Side-chain swaps in a minibinder against a Thermofilum DUF2250 protein

The target is a DUF2250 domain-containing protein from Thermofilum. Its site is a mostly helical surface with adjoining loops, which a 69-residue minibinder engages through two helices.

Target sequence: MEELEKILKRNDAESTLILDVLRALTVFGGSLWLSELGDAISRVRLGETGYVFDEKAVLKALKKLSSLGVVSLEEKVRASDKASGEKDFLIRLVSEEARRLLLGDPVINNYYSSIAKQGF

Starting binder: SEEEEELEDELLALMEEMNELHRERERRPGKDPEDEERREEEDQVFYALVDIRSALQKELQRVRAEAAQ

On the target, the site takes in the stretch from Thr26 to Gly29, the basic residues Arg99 and Arg100 near Leu103, and a helix bearing Asn109, Tyr112 and Ala116 that leads to Phe120. All structures and outcomes here are computed predictions, unsupported by any laboratory measurement. Each candidate is made from, and compared with, the best design so far, called the parent.

1. Swapping phenylalanine 46 to serine and arginine 53 to alanine lowers predicted affinity sharply. In the parent's second helix, Phe46 rests against target Phe120, while Arg53 hydrogen-bonds to target Asn109 and lies against Tyr112. The candidate cannot be placed reliably on the target. Shortening both side chains plausibly removes too much contact surface, though their effects cannot be separated. The starting design remains the parent.

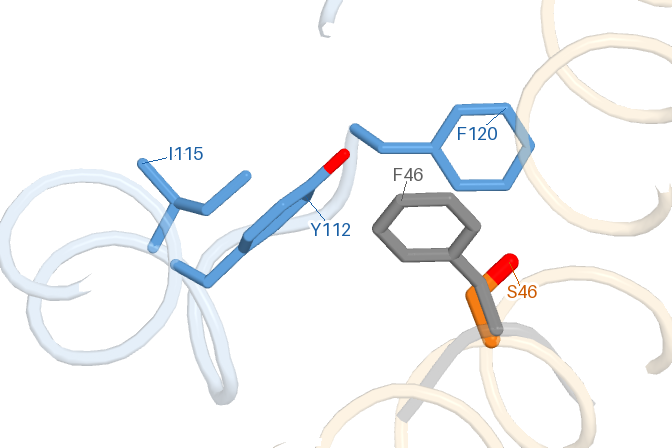
Phenylalanine 46 (gray) to serine (orange), with the candidate laid onto the parent's pose and target Tyr112, Ile115 and Phe120 in blue. Here and below, any dashes link polar atoms that lie close in one sampled model; a bond that most other predictions lack is treated as absent in the text.

2. With asparagine 19 to histidine and glutamine 61 to asparagine, predicted affinity increases. Asn19, in the binder's first helix, touches target Gly29 and hydrogen-bonds to its backbone. His19 bonds instead to the backbone of target Phe28 and lies against both residues. Position 61 has no lasting contact before or after, so the broader imidazole ring is the likelier cause, although it is not tested alone. Both swaps are carried forward.

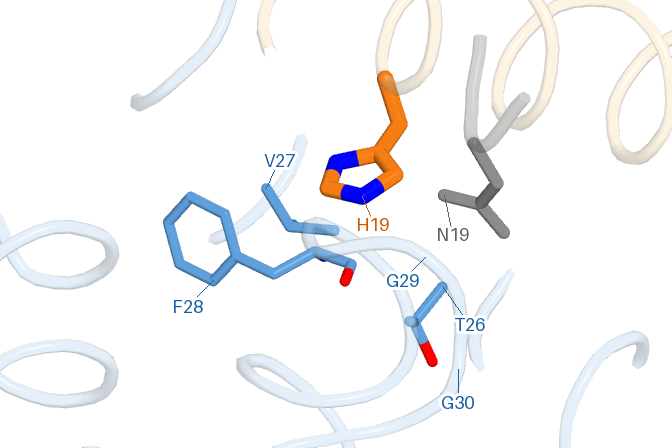
Asparagine 19 to histidine, beside target residues Thr26 through Gly30.

3. Leucine 60 to phenylalanine is predicted to be strongly deleterious. Leu60, in the second helix, touches target Leu103, whereas the ring finds no stable partner. Binder Arg64 also loses its hydrogen bonds to the backbone of target Arg100 and Leu103, suggesting that the added bulk disturbs this end of the interface. The parent is retained.

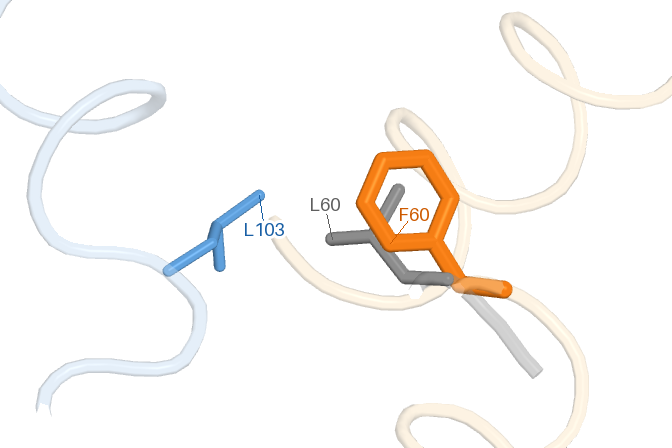
Leucine 60 to phenylalanine, with target Leu103.

4. Changing glutamate 8 to glutamine and leucine 12 to glutamine greatly decreases predicted affinity. In the first helix, Glu8 forms a salt bridge with target Arg100, but uncharged Gln8 only grazes target Leu103. Leu12 lies against target Arg99 and Leu103, and Gln12 against Arg100 and Leu103. The lost charge pair and a polar amide beside a hydrophobic residue may both contribute. Neither swap is kept.

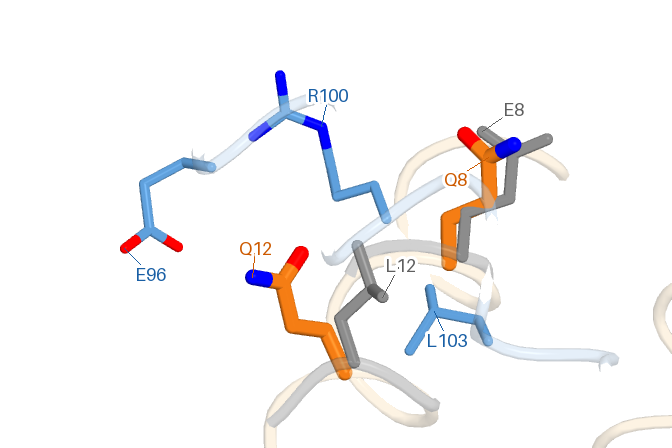
Leucine 12 to glutamine and glutamate 8 to glutamine, with the parent laid onto the new pose beside target Glu96, Arg100 and Leu103.

5. Glutamine 57 to serine gives a higher predicted affinity. Gln57, in the second helix, touches target Gly104 and bonds to its backbone, while the serine hydrogen-bonds to target Asn109 and the Leu103 backbone. Binder Arg53 now reaches that backbone too, and binder Phe46 meets target Tyr112. A shorter polar side chain may let the helix settle more snugly. This candidate becomes the parent.

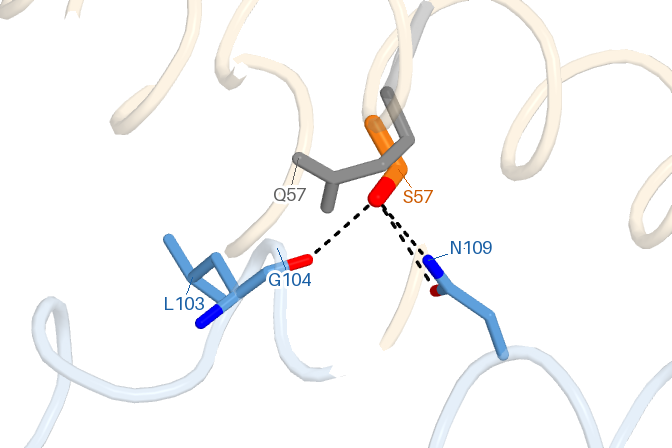
Glutamine 57 to serine, with target Leu103, Gly104 and Asn109.

6. Swapping leucine 12 to aspartate decreases predicted affinity. The leucine nestles against target Arg99, Arg100 and Leu103, and the aspartate trades this packing for salt bridges to the arginines. These apparently fail to repay the lost nonpolar contact and the cost of stripping water from a carboxylate. Leu12 stays.

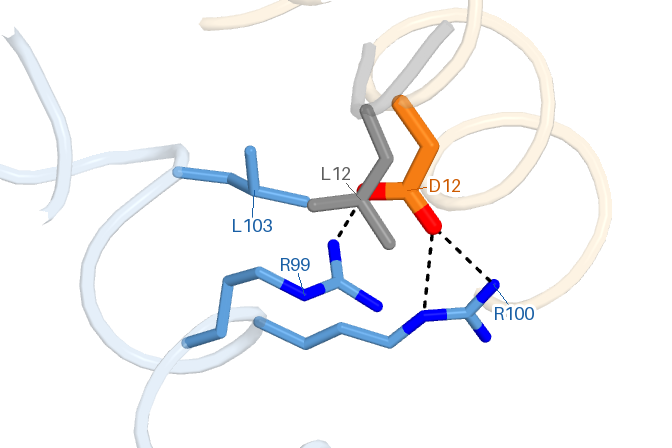
Leucine 12 to aspartate, with target Arg99, Arg100 and Leu103.

7. For leucine 21 to aspartate with tyrosine 47 to phenylalanine, predicted affinity is much lower. In the parent, Leu21 of the first helix brushes target Phe120, and Tyr47 of the second covers target Ala116. No dependable complex emerges for the candidate. Placing a charge near an aromatic ring seems harsher than removing a hydroxyl, but either could be responsible. Both swaps are discarded.

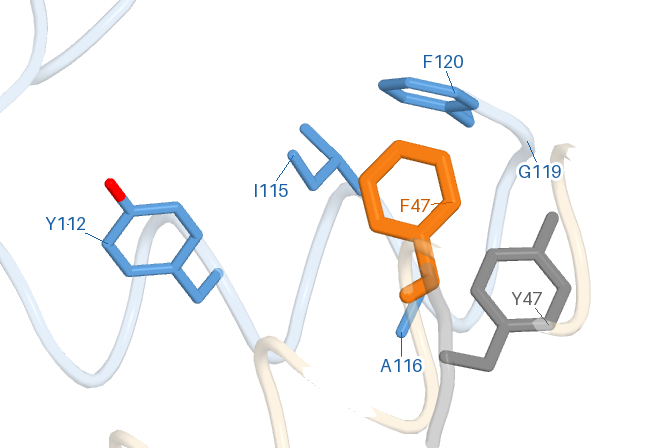
Tyrosine 47 to phenylalanine, with the candidate laid onto the parent's pose near target Tyr112, Ala116 and Phe120.

8. Leucine 11 to methionine, histidine 19 to glutamate and arginine 53 to histidine are together predicted to be deleterious. Met11 preserves the contact with target Leu103. Glu19 remains against target Phe28 and Gly29 but lacks the backbone hydrogen bond. His53 touches target Asn109 and Tyr112 without the arginine's bonds to Asn109 and the Leu103 backbone. Thinner hydrogen bonding may explain the decline, with no single swap identifiable as its cause. The parent stands.

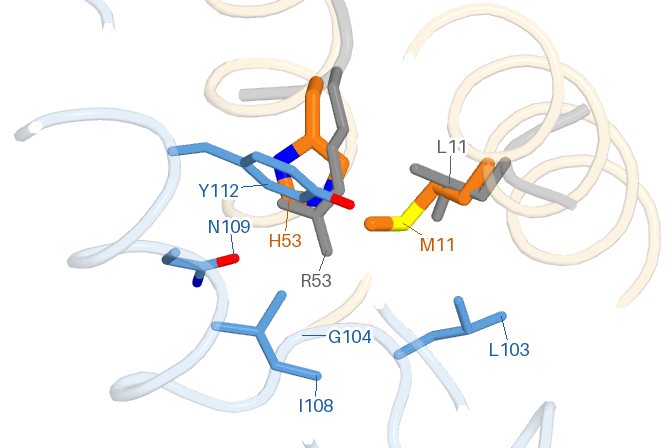
Arginine 53 to histidine and leucine 11 to methionine, with target Leu103, Asn109 and Tyr112.

9. Aspartate 43 to asparagine leaves predicted affinity essentially unchanged. Asp43, in the second helix, lies against target Phe120, and the similarly sized amide touches it more lightly. The charge has no salt-bridge partner on the target and appears to matter little. The parent keeps Asp43.

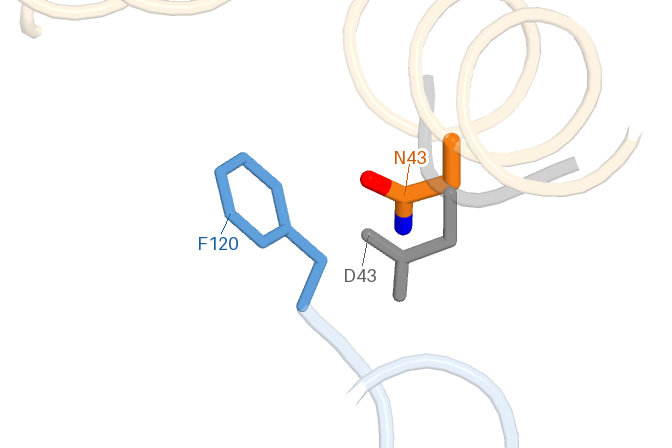
Aspartate 43 to asparagine, with target Phe120.

10. Combining methionine 15 to glutamate, histidine 22 to methionine and arginine 53 to phenylalanine greatly increases predicted affinity. Met15, in the first helix, touches target Thr26 and Tyr112. Glu15 stays against Tyr112, hydrogen-bonds to it and forms a salt bridge with target Arg99. Met22 gives up the histidine's hydrogen bond to target Arg43 and only skims the surface, while Phe53 retains contact with Tyr112 without the arginine's hydrogen bonds. Binder His19 shifts from target Phe28 and Gly29 to bond with Tyr112 and the Val27 backbone. The new polar network around Tyr112 is a plausible cause, but the gain belongs to the swaps jointly. All three pass into the new parent.

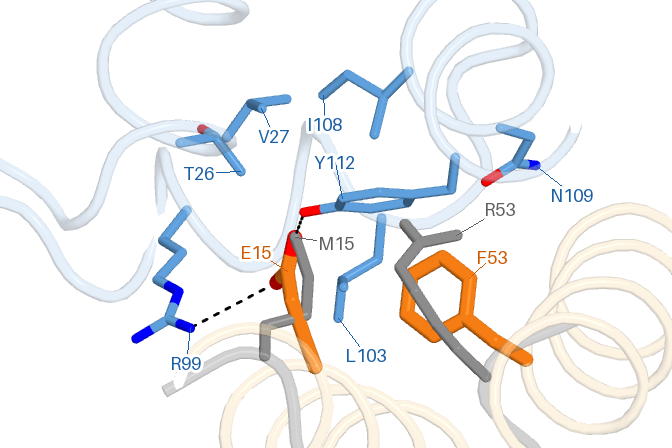
Methionine 15 to glutamate and arginine 53 to phenylalanine, with target Thr26, Arg99, Asn109 and Tyr112.

11. Leucine 60 to serine is predicted to be neutral. The contact with target Leu103 disappears, while binder Ser57 gains a hydrogen bond to target Asn109. Since a small residue is tolerated, the earlier penalty for phenylalanine here probably reflects its bulk more than the loss of leucine. The swap is not adopted.

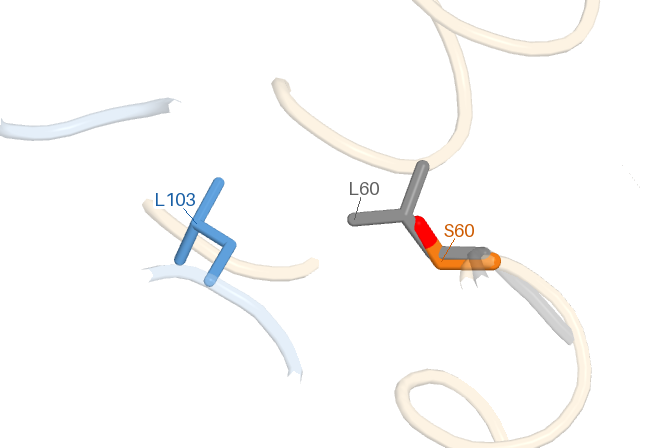
Leucine 60 to serine, with target Leu103.

12. After swapping leucine 12 to tryptophan, predicted affinity is about the same. The indole remains against target Arg99 and Arg100 and exchanges Leu103 for Glu96. Set beside the aspartate result, this suggests that the position benefits from nonpolar surface along the arginine side chains, with some latitude in shape. The parent retains leucine.

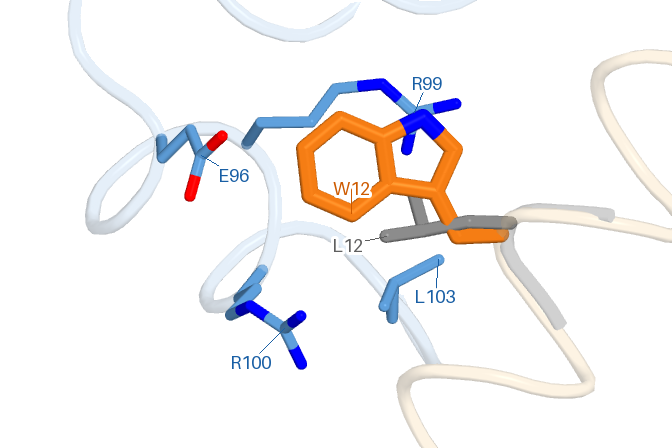
Leucine 12 to tryptophan, with target Glu96, Arg99, Arg100 and Leu103.

13. Glutamate 15 to phenylalanine causes a large decrease in predicted affinity. The ring touches target Thr26 and Tyr112, much as the original methionine does, but cannot form the salt bridge to Arg99 or the hydrogen bond to Tyr112. Binder Phe53 also slips from target Tyr112 to Leu103. This lone swap supports the inference that the carboxylate supplies something hydrophobic contact cannot. Glu15 is kept.

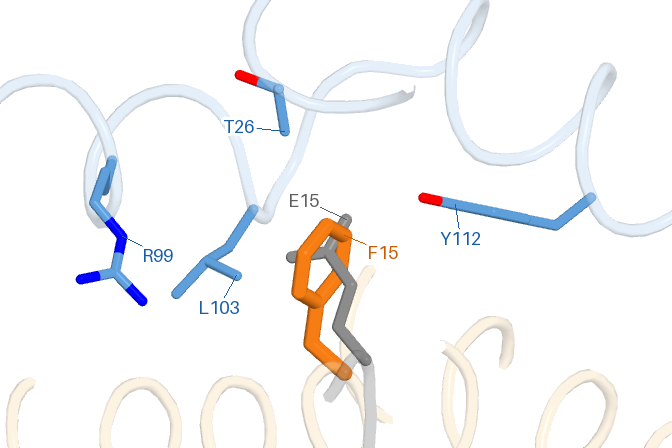
Glutamate 15 to phenylalanine, with target Thr26, Arg99, Leu103 and Tyr112.

14. The swap of tyrosine 47 to lysine is predicted to be neutral. Tyr47 covers target Ala116, which the lysine scarcely reaches, so the ring seems dispensable. That points toward Asp21 as the liability in candidate 7, although the parents differ. Tyr47 remains in place.

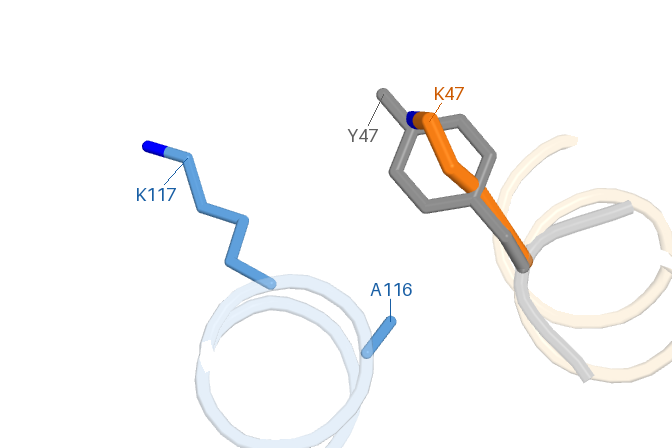
Tyrosine 47 to lysine, with target Ala116 and Lys117.

15. With histidine 19 to aspartate, predicted affinity is lower. His19 sits against target Val27 and hydrogen-bonds to its backbone and to Tyr112, whereas Asp19 makes only glancing contact with either. Aspartate is shorter and ordinarily cannot donate a side-chain hydrogen bond, which may explain the loss. Glutamate likewise forfeits a backbone bond here in candidate 8. The histidine stays.

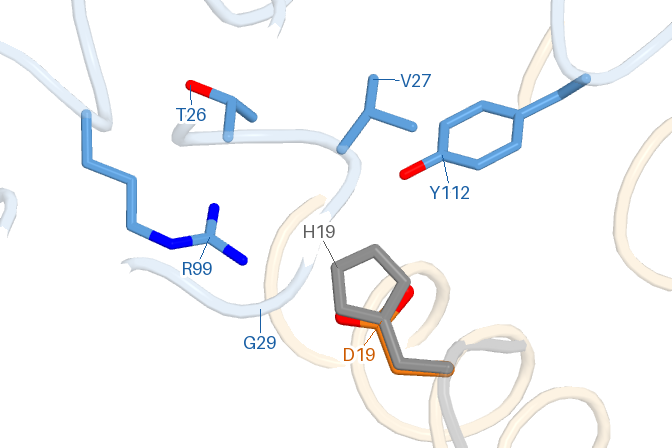
Histidine 19 to aspartate, with target Thr26, Val27, Gly29, Arg99 and Tyr112.

16. Arginine 64 to lysine makes no appreciable difference to predicted affinity. Near the end of the second helix, Arg64 hydrogen-bonds to the backbone of target Arg100 and Leu103, residues that the lysine merely brushes. These bonds seem to add little, at least while the positive charge is preserved. The parent is unchanged.

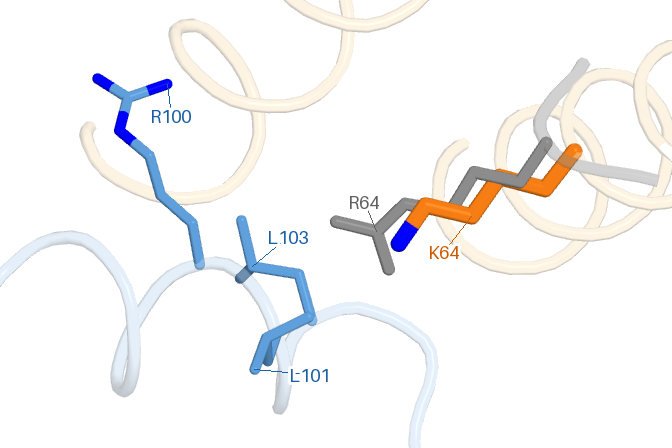
Arginine 64 to lysine, with target Arg100, Leu101 and Leu103.

17. Leucine 21 to aspartate, phenylalanine 46 to tyrosine and arginine 64 to histidine together lower predicted affinity steeply. Binder Leu21 and Phe46 both lie against target Phe120, and neither replacement does. Tyr46 still meets target Ile115 and Ala116 and adds a hydrogen bond to the Tyr112 backbone, while His64 holds no persistent contact. Uncovering Phe120 is a reasonable explanation, consistent with candidates 1 and 7, though none of these swaps is isolated. The candidate is set aside.

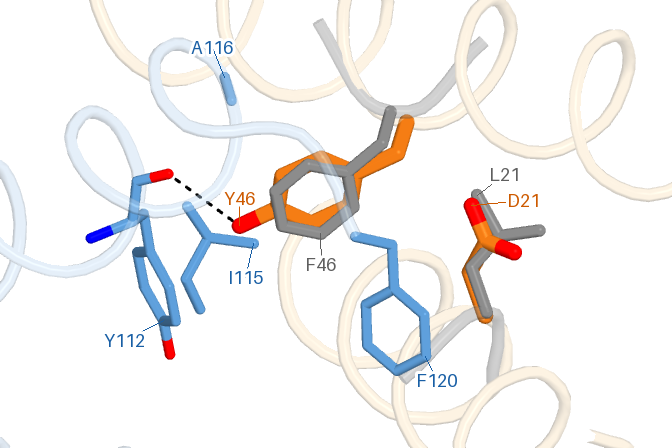
Phenylalanine 46 to tyrosine and leucine 21 to aspartate, with target Tyr112, Ile115, Ala116 and Phe120.

The best design overall is candidate 10, which has a confidently modelled interface and a much higher predicted affinity than the starting binder. It differs from the start by carrying Glu15, His19, Met22, Phe53, Ser57 and Asn61.

Final binder: SEEEEELEDELLALEEEMHELMRERERRPGKDPEDEERREEEDQVFYALVDIFSALSKELNRVRAEAAQ

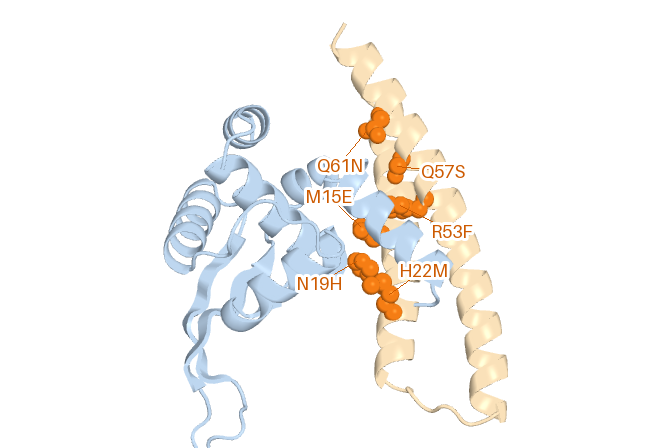
The whole final complex, with the target in pale blue, the binder in pale orange and the side chains that differ from the start as orange spheres.

Against this target, the predictions favor a polar centre flanked by hydrophobic contacts. At the centre, binder position 15 prefers a glutamate that links target Arg99 and Tyr112, and position 19 a histidine that bonds to Tyr112 and the Val27 backbone. Single swaps also support a small polar serine at position 57 and a sizeable nonpolar residue, leucine or tryptophan, at position 12. With less certainty, because the evidence comes from combined swaps, the predictions favor an acidic residue at position 8 facing target Arg100, and leucine at 21 and phenylalanine at 46 against target Phe120. Phenylalanine at 53 fits beside target Tyr112, but its own contribution is unresolved.

Binder positions 43, 47 and 64 tolerate the single swaps tried, and position 60 accepts a smaller residue. The predictions disfavor phenylalanine at 15 or 60 and aspartate at 12, 19 and probably 21. Added charge appears to suit this site where it preserves packing, as at position 15, and is best avoided where it replaces packing, as at position 12.